A small protein surface that mixes strands, loops and a helix poses a problem of compensation. Burying its hydrophobic side chains is favorable, but the polar groups among them lose their water too and need new partners. A nanobody faced this problem on the RNase H-like HicB family nuclease from Glycomyces.

Target sequence: MKAYTAIVGPKDGEWFPVEVPEVPGVFTQGRDLAEVEEMAREAVSLMTDIPIAEVAIRIEDHRYQAA

Starting nanobody: QVQLVETGGGLVQPGGSLRLSCTASGFPVISSLMNWVRQAPGKGLEWLSGIFGVLANTYYADSVKGRFTISRDNAKNTLYLQMNSLQPDDTAVYFCAKANPGPVGQAGDLATLGYWGQGTQVTVSS

The predicted pose of the binder on its target:
Amino acid sequence: MKAYTAIVGPKDGEWFPVEVPEVPGVFTQGRDLAEVEEMAREAVSLMTDIPIAEVAIRIEDHRYQAA
Amino acid sequence: QVQLVETGGGLVQPGGSLRLSCTASGFPVISSLMNWVRQAPGKGLEWLSGIFGVLANTYYADSVKGRFTISRDNAKNTLYLQMNSLQPDDTAVYFCAKANPGPVGQAGDLATLGYWGQGTQVTVSS
Repeated sequence: MKAYTAIVGPKDGEWFPVEVPEVPGVFTQGRDLAEVEEMAREAVSLMTDIPIAEVAIRIEDHRYQAA
Repeated sequence: QVQLVETGGGLVQPGGSLRLSCTASGFPVISSLMNWVRQAPGKGLEWLSGIFGVLANTYYADSVKGRFTISRDNAKNTLYLQMNSLQPDDTAVYFCAKANPGPVGQAGDLATLGYWGQGTQVTVSS
């Protein structure tokens, strides 16, 4: 099990931006925290070739910071 | 409605500098992967730089690393490109571009850029 950080920023429309600092150049979005976690896991798995079941996501929540 | 408007292009001599601006509306720039892309006469699109997210991480193509600096002002919803040490082969139309929502890619994937400004001409000539 490898742990990664999903940094979640303020919305653009219905989409929260997601950044994974441990995997450079990765970005994704999600419409709620469950989708954010799912999208971040999928993105990390694709970029690292680690099986998706072995990817752990820790959310760092910045959704309500001023722009 | 997403709108991107580039300004600051012009004619400069080799070795000179320019700063490009891109004013965004319809979305907060902090929430998106924002990019600079250029197209030289008769050539394809070349991704130059990106800035993303709360952390404001920056990314650069090797061709401009060390000479160009991307930045943004979240309060003005504006993206910048500081271009130094310009040479004739930097002559191009420069575009500001915003990434689509969707599947993950690395910075520099032009296929993910769904919103574009009209571009601003930069000409570097003796």

All structures and outcomes here were computed, with no measured affinities behind them. Numbering is sequential along each chain, without an antibody scheme, and residues belong to the nanobody unless assigned to the target.

In the starting model, CDR1 lay against the target loop from P10 to D12, and CDR2 covered the target strand around E19. CDR3 ran along target G25 to Q29 and reached the target helix at A43 and M47. Each variant was compared with its parent sequence, the best design up to that point.

Taken together, N100A and P103G in CDR3 appeared to favor predicted binding strongly. Position 100 only grazed target Q29 before and after. P103 had made no steady contact, whereas the G103 backbone hydrogen-bonded to target T28 and Q29, and G102 gave up its bond to the latter. V104 gained packing against target E42 and L46, and T112 against target F27. Glycine offers an amide hydrogen and a flexibility that proline lacks, which may have seated the loop, although neither replacement was tested alone. Both were carried into the new parent sequence.

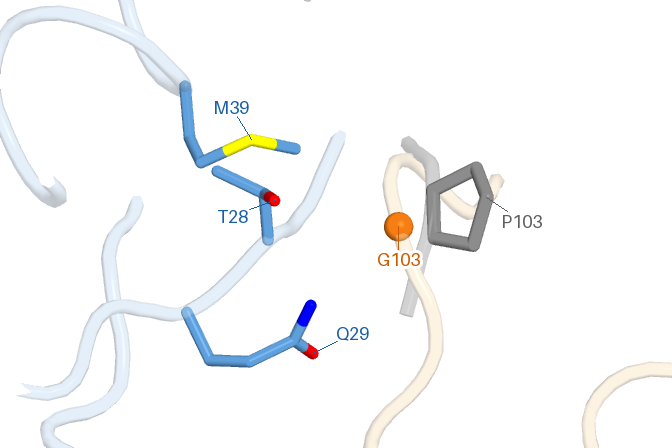
P103G is shown with target T28, Q29 and M39, with the old side chain in gray, the new in orange and target residues in blue. The close-ups each come from a single predicted structure, whose polar contacts are dashed; a bond that most other predictions lack is treated as absent in the text.

The prediction for G53L in CDR2 with G103F in CDR3 was that binding went far down. G53 had merely brushed target E19, while leucine packed against target I7, P17, V18 and E19. F103 kept the backbone bond to target Q29 but lost that to target T28. Additional hydrophobic contact evidently did not offset the cost of enlarging one or both glycines.

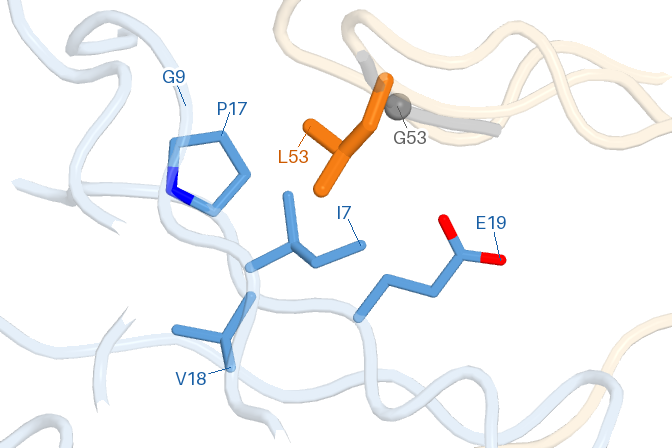
G53L is shown with target I7, G9, P17, V18 and E19.

For G103Y alone, the computed binding outlook was strongly negative. Tyrosine lost the glycine's backbone bonds and only skimmed target F27 and Q29, while V104 left target E42 and A43 for target T28. This suggested that a large side chain at 103 displaced the loop.

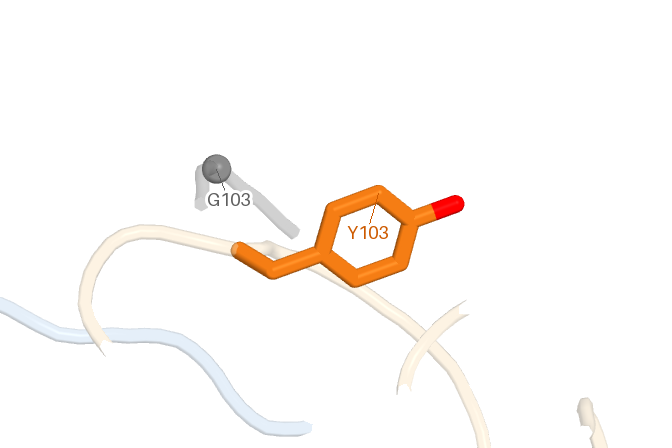
G103Y is shown with the old binder laid onto the new pose.

As a pair, F52A in CDR2 and Q106R in CDR3 appeared to disfavor predicted binding strongly. F52 had covered target P17, V18, E19 and F27, and Q106 had rested on target M47. The variant could not be placed reliably on the target, so contacts could not assign the loss to either replacement.

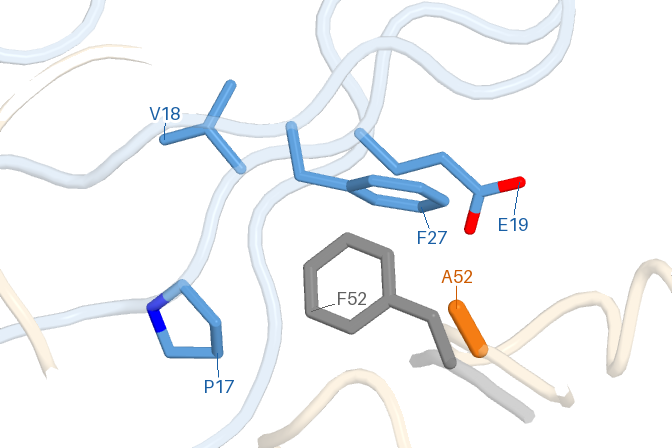
F52A is shown with target P17, V18, E19 and F27.

The call for V104I in CDR3 was that predicted binding stayed about flat. Isoleucine retained valine's packing against target E42, A43 and L46 and added target M39. The helix seemed to accommodate the extra carbon without rewarding it, and the parent sequence kept valine.

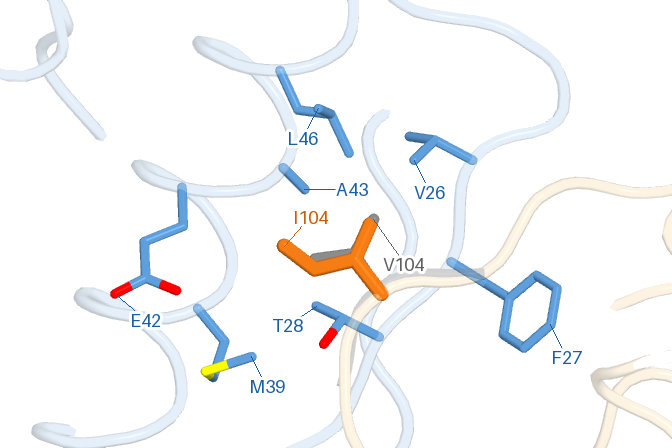
V104I is shown with target residues including M39, E42, A43 and L46.

With P28M and S31K in CDR1, the modelled outlook for binding was strongly negative. P28 had scarcely reached target K11, whereas S31 had hydrogen-bonded to the backbone of target P10 and packed against target D12 and P17. Serine thus had more to lose, but no dependable complex emerged to show what had changed.

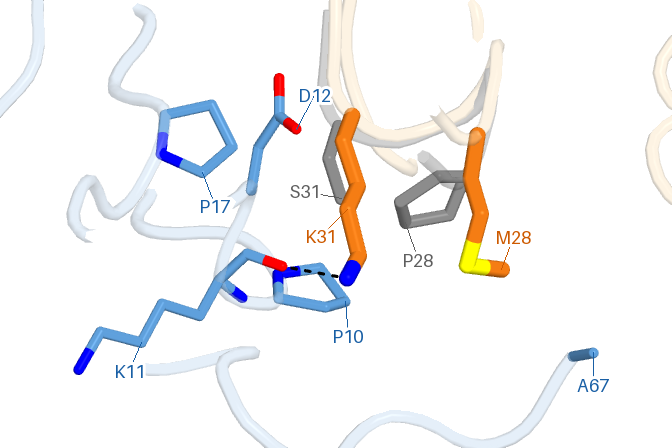
S31K and P28M are shown with target P10, K11, D12, P17 and A67.

In combination, F52W in CDR2 and K98N in CDR3 were predicted to disfavor binding greatly. The first enlarged a ring already lying against the target strand, and the second removed the charge that had formed a salt bridge with target D12. Either crowding or the lost ion pair could have contributed, and the binding geometry was uncertain.

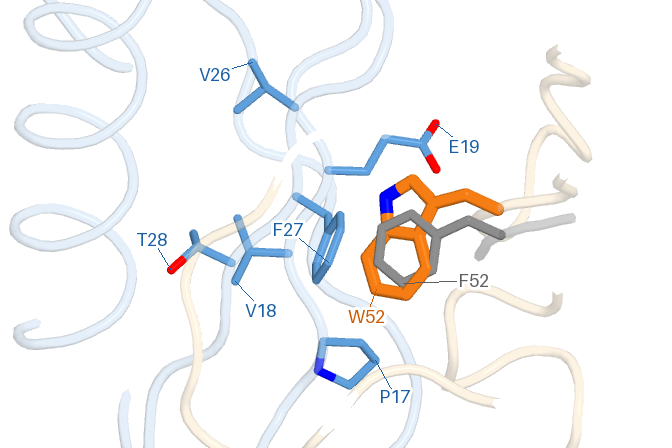
F52W is shown with target P17, V18, E19, V26, F27 and T28.

For G105V in CDR3, the computed call was that binding went down. Valine preserved the main-chain hydrogen bond with target F27 and added packing on that residue, as did Y59. However, A99 lost contact with target F27, P101 with target Q29, and V104 with target E42. Making room for a branched side chain probably disturbed the rest of the loop.

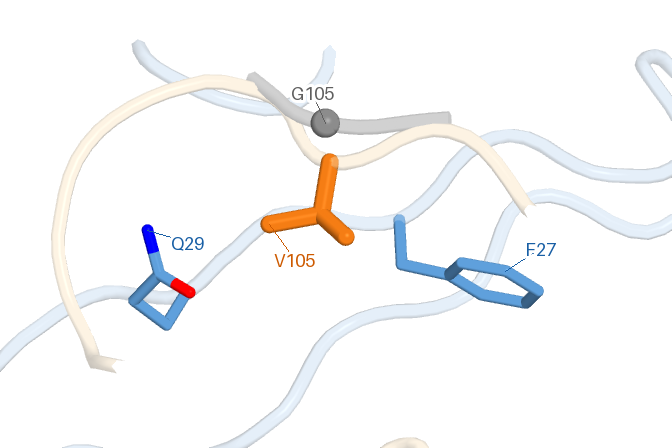
G105V is shown with target F27 and Q29.

The binding forecast for Y59R in CDR2 with P101A in CDR3 was strongly negative. Y59 had lain against target G25 and hydrogen-bonded to its backbone, while P101 had packed against target W15 and Q29. Proline both stiffens a loop and pairs well with aromatic rings, but without a credible model its loss could not be weighed against the tyrosine's.

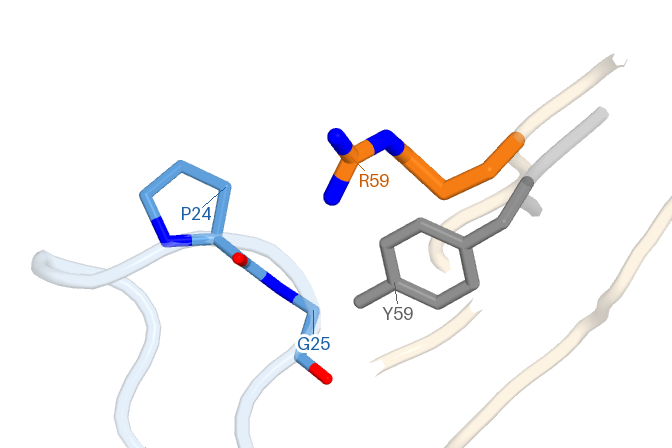
Y59R is shown with target P24 and G25.

Taken together, N57Q in CDR2 and A107I in CDR3 appeared to disfavor predicted binding. Glutamine turned a marginal contact with target E19 into a hydrogen bond, and isoleucine kept alanine's contacts with target G25 while reaching target F27. Meanwhile, P101 came away from target W15 and Q29, and G103 lost its bond to target T28. Those losses may have outweighed the local gains.

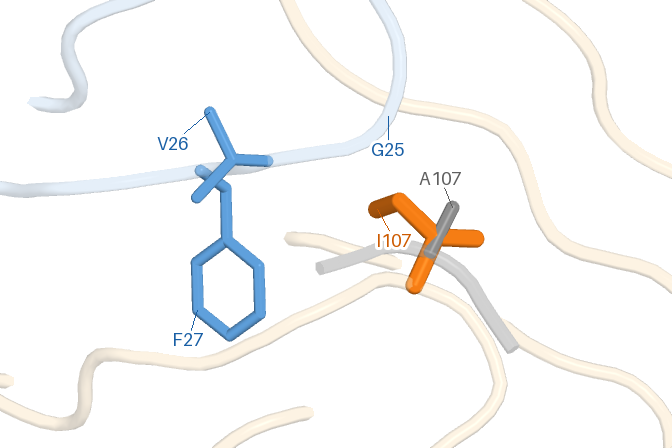
A107I is shown with target G25, V26 and F27.

The prediction for A99M with Q106W, both in CDR3, put binding far down. Methionine lay against target F27 as alanine had, and tryptophan added target V26 to the existing contact with target M47. Both P101 and G103 lost their hold on target Q29, and L55 left target P21, suggesting that the added bulk shifted the fit.

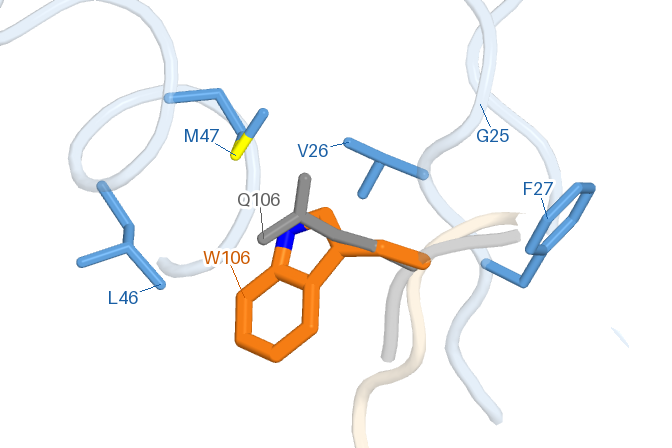
Q106W is shown with target G25, V26, F27, L46 and M47.

For S31K by itself, the expected effect on binding was strongly negative. No reliable complex was obtained, so this CDR1 replacement was damaging even without P28M. A long, charged lysine probably could not fit where serine had bonded to the backbone of target P10, despite the acidic target D12 nearby.

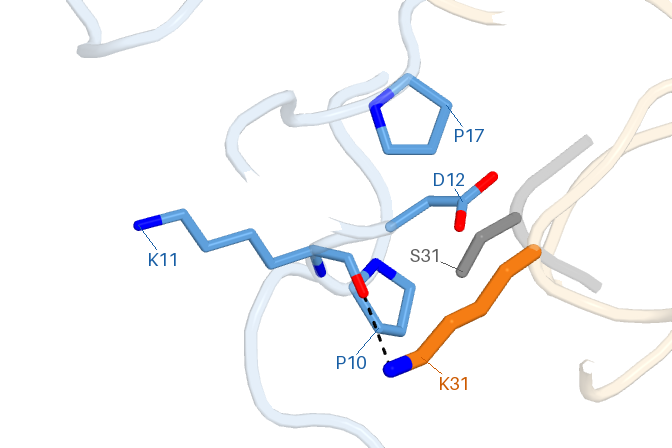
S31K is shown with target P10, K11, D12 and P17.

Jointly, I30D in CDR1 and G105A in CDR3 appeared to disfavor computed binding strongly. Aspartate introduced a charge where isoleucine had lightly touched target P10, and alanine added a methyl group where glycine had bonded to the backbone of target F27. Crowding at 105 would agree with G105V, but the uncertain structure left the cause open.

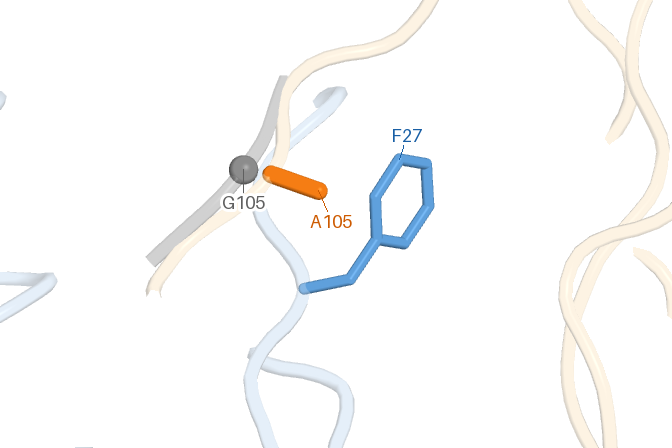
G105A is shown with target F27.

The call for V54P in CDR2 with Q106R in CDR3 was that predicted binding fell steeply. V54 had packed against target H62 and made a backbone bond to target E19. Proline, which has no amide hydrogen, made neither contact and lay against target G9, while L55 lost target P21. Arginine preserved the packing on target M47. The visible losses were therefore in CDR2, although a cost from the new charge could not be excluded.

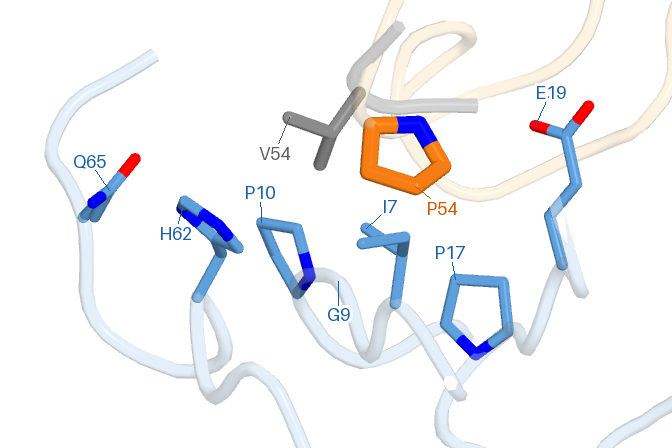
V54P is shown with target residues including G9, E19 and H62.

For F52S in CDR2, the computed binding outlook was positive. Serine exchanged the ring's packing on target P17, V18, E19 and F27 for a hydrogen bond to target E19. The G53 backbone also gained a bond to that glutamate, and V54 reached target I7. A small polar residue apparently let the loop settle around the acid. The ring was thus dispensable, and the earlier F52A pair may have suffered from lacking a hydroxyl, from Q106R, or from both. F52S was carried into the parent sequence.

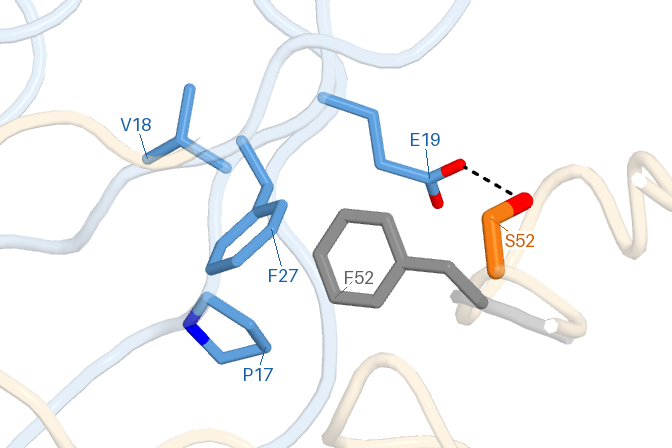
F52S is shown with target P17, V18, E19 and F27.

Taken on its own in this new parent sequence, G105V appeared to disfavor predicted binding strongly. The main-chain bond with target F27 survived, and S52 and Y59 gained contact with that residue. Once again, however, A99, P101 and V104 lost target F27, Q29 and E42, respectively, which pointed to a lack of room within CDR3.

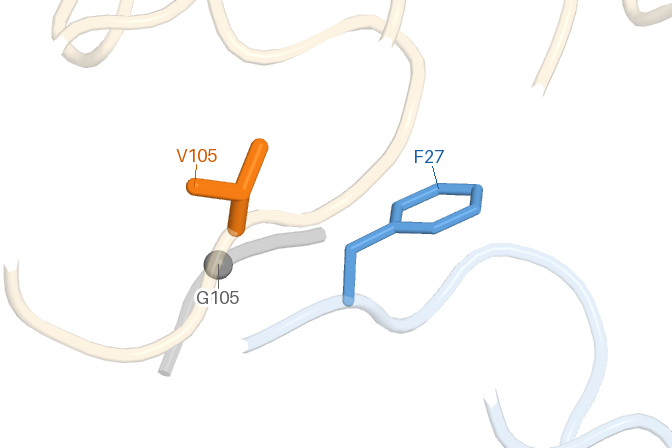
G105V is shown with target F27.

The prediction for I30H in CDR1 with T112M in CDR3 was that binding dropped sharply. In the parent sequence, I30 had packed against target P10 and T112 against target F27. Both beta-branched side chains gave way to longer ones, but no trustworthy arrangement was found to explain the result.

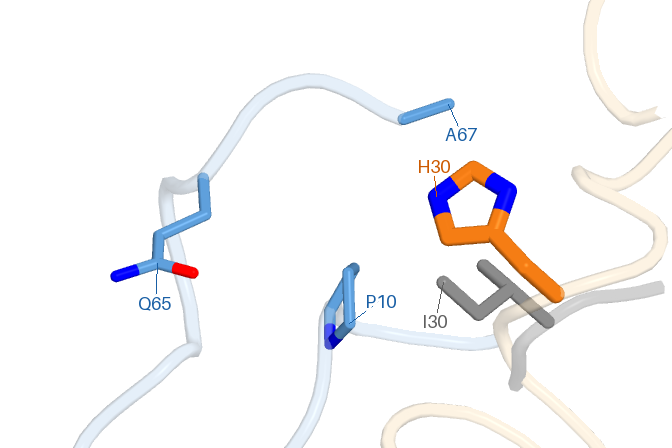
I30H is shown with target P10, Q65 and A67.

For G53H in CDR2, the modelled binding outlook was strongly negative. In place of glycine's backbone bond to target E19, histidine bonded to that residue's main chain and packed against target I7, P17, V18 and E19. V54 lost its own bond to the glutamate, and A99 and T112 lost target F27. As may have happened with leucine, filling this space seemed to move the nanobody off better contacts.

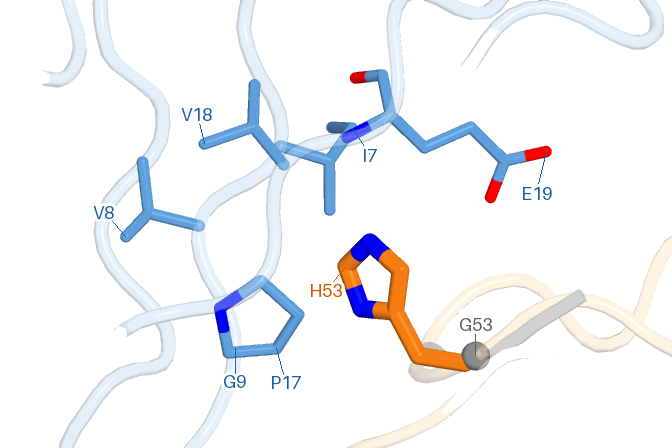
G53H is shown with target I7, V8, G9, P17, V18 and E19.

The best design overall carried F52S, N100A and P103G, and was predicted to bind far better than the starting nanobody, with a confidently modelled interface.

Final sequence: QVQLVETGGGLVQPGGSLRLSCTASGFPVISSLMNWVRQAPGKGLEWLSGISGVLANTYYADSVKGRFTISRDNAKNTLYLQMNSLQPDDTAVYFCAKAAPGGVGQAGDLATLGYWGQGTQVTVSS

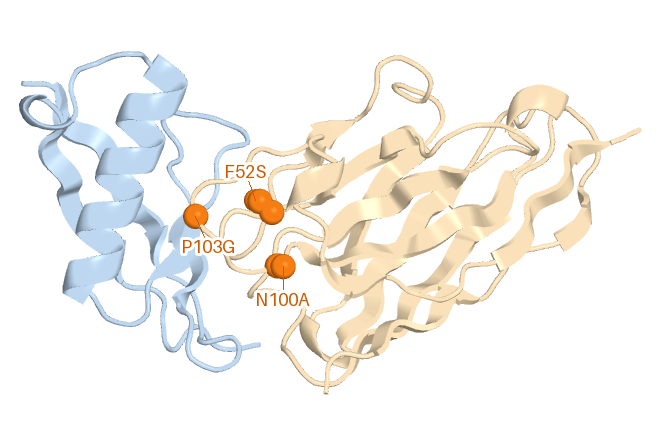
The final complex is shown with the target in pale blue, the binder in pale orange and the side chains that differ from the start as orange spheres.

The predictions favored a binder that brought its own backbone close to this target. In CDR3, that meant G103, G105 and A107 hydrogen-bonding along target G25 to Q29. In CDR2, it meant a small hydroxyl side chain at 52 and glycine at 53, with the backbone from 53 to 55 joining serine around target E19. In CDR1, it meant serine at 31 against the backbone of target P10.

Moderately sized side chains supplied much of the surrounding packing: valine or isoleucine at 104 on the target helix, V54 and L55 on target I7, and L33, A99 and T112 on target F27. The favored design also kept K98 paired with target D12, P101 on target W15 and Y59 on target G25, although their individual worth was never isolated. The predictions argued most clearly against lysine at 31 and against bulk at 53, 103 or 105, where new contacts came at the expense of hydrogen bonds or packing elsewhere.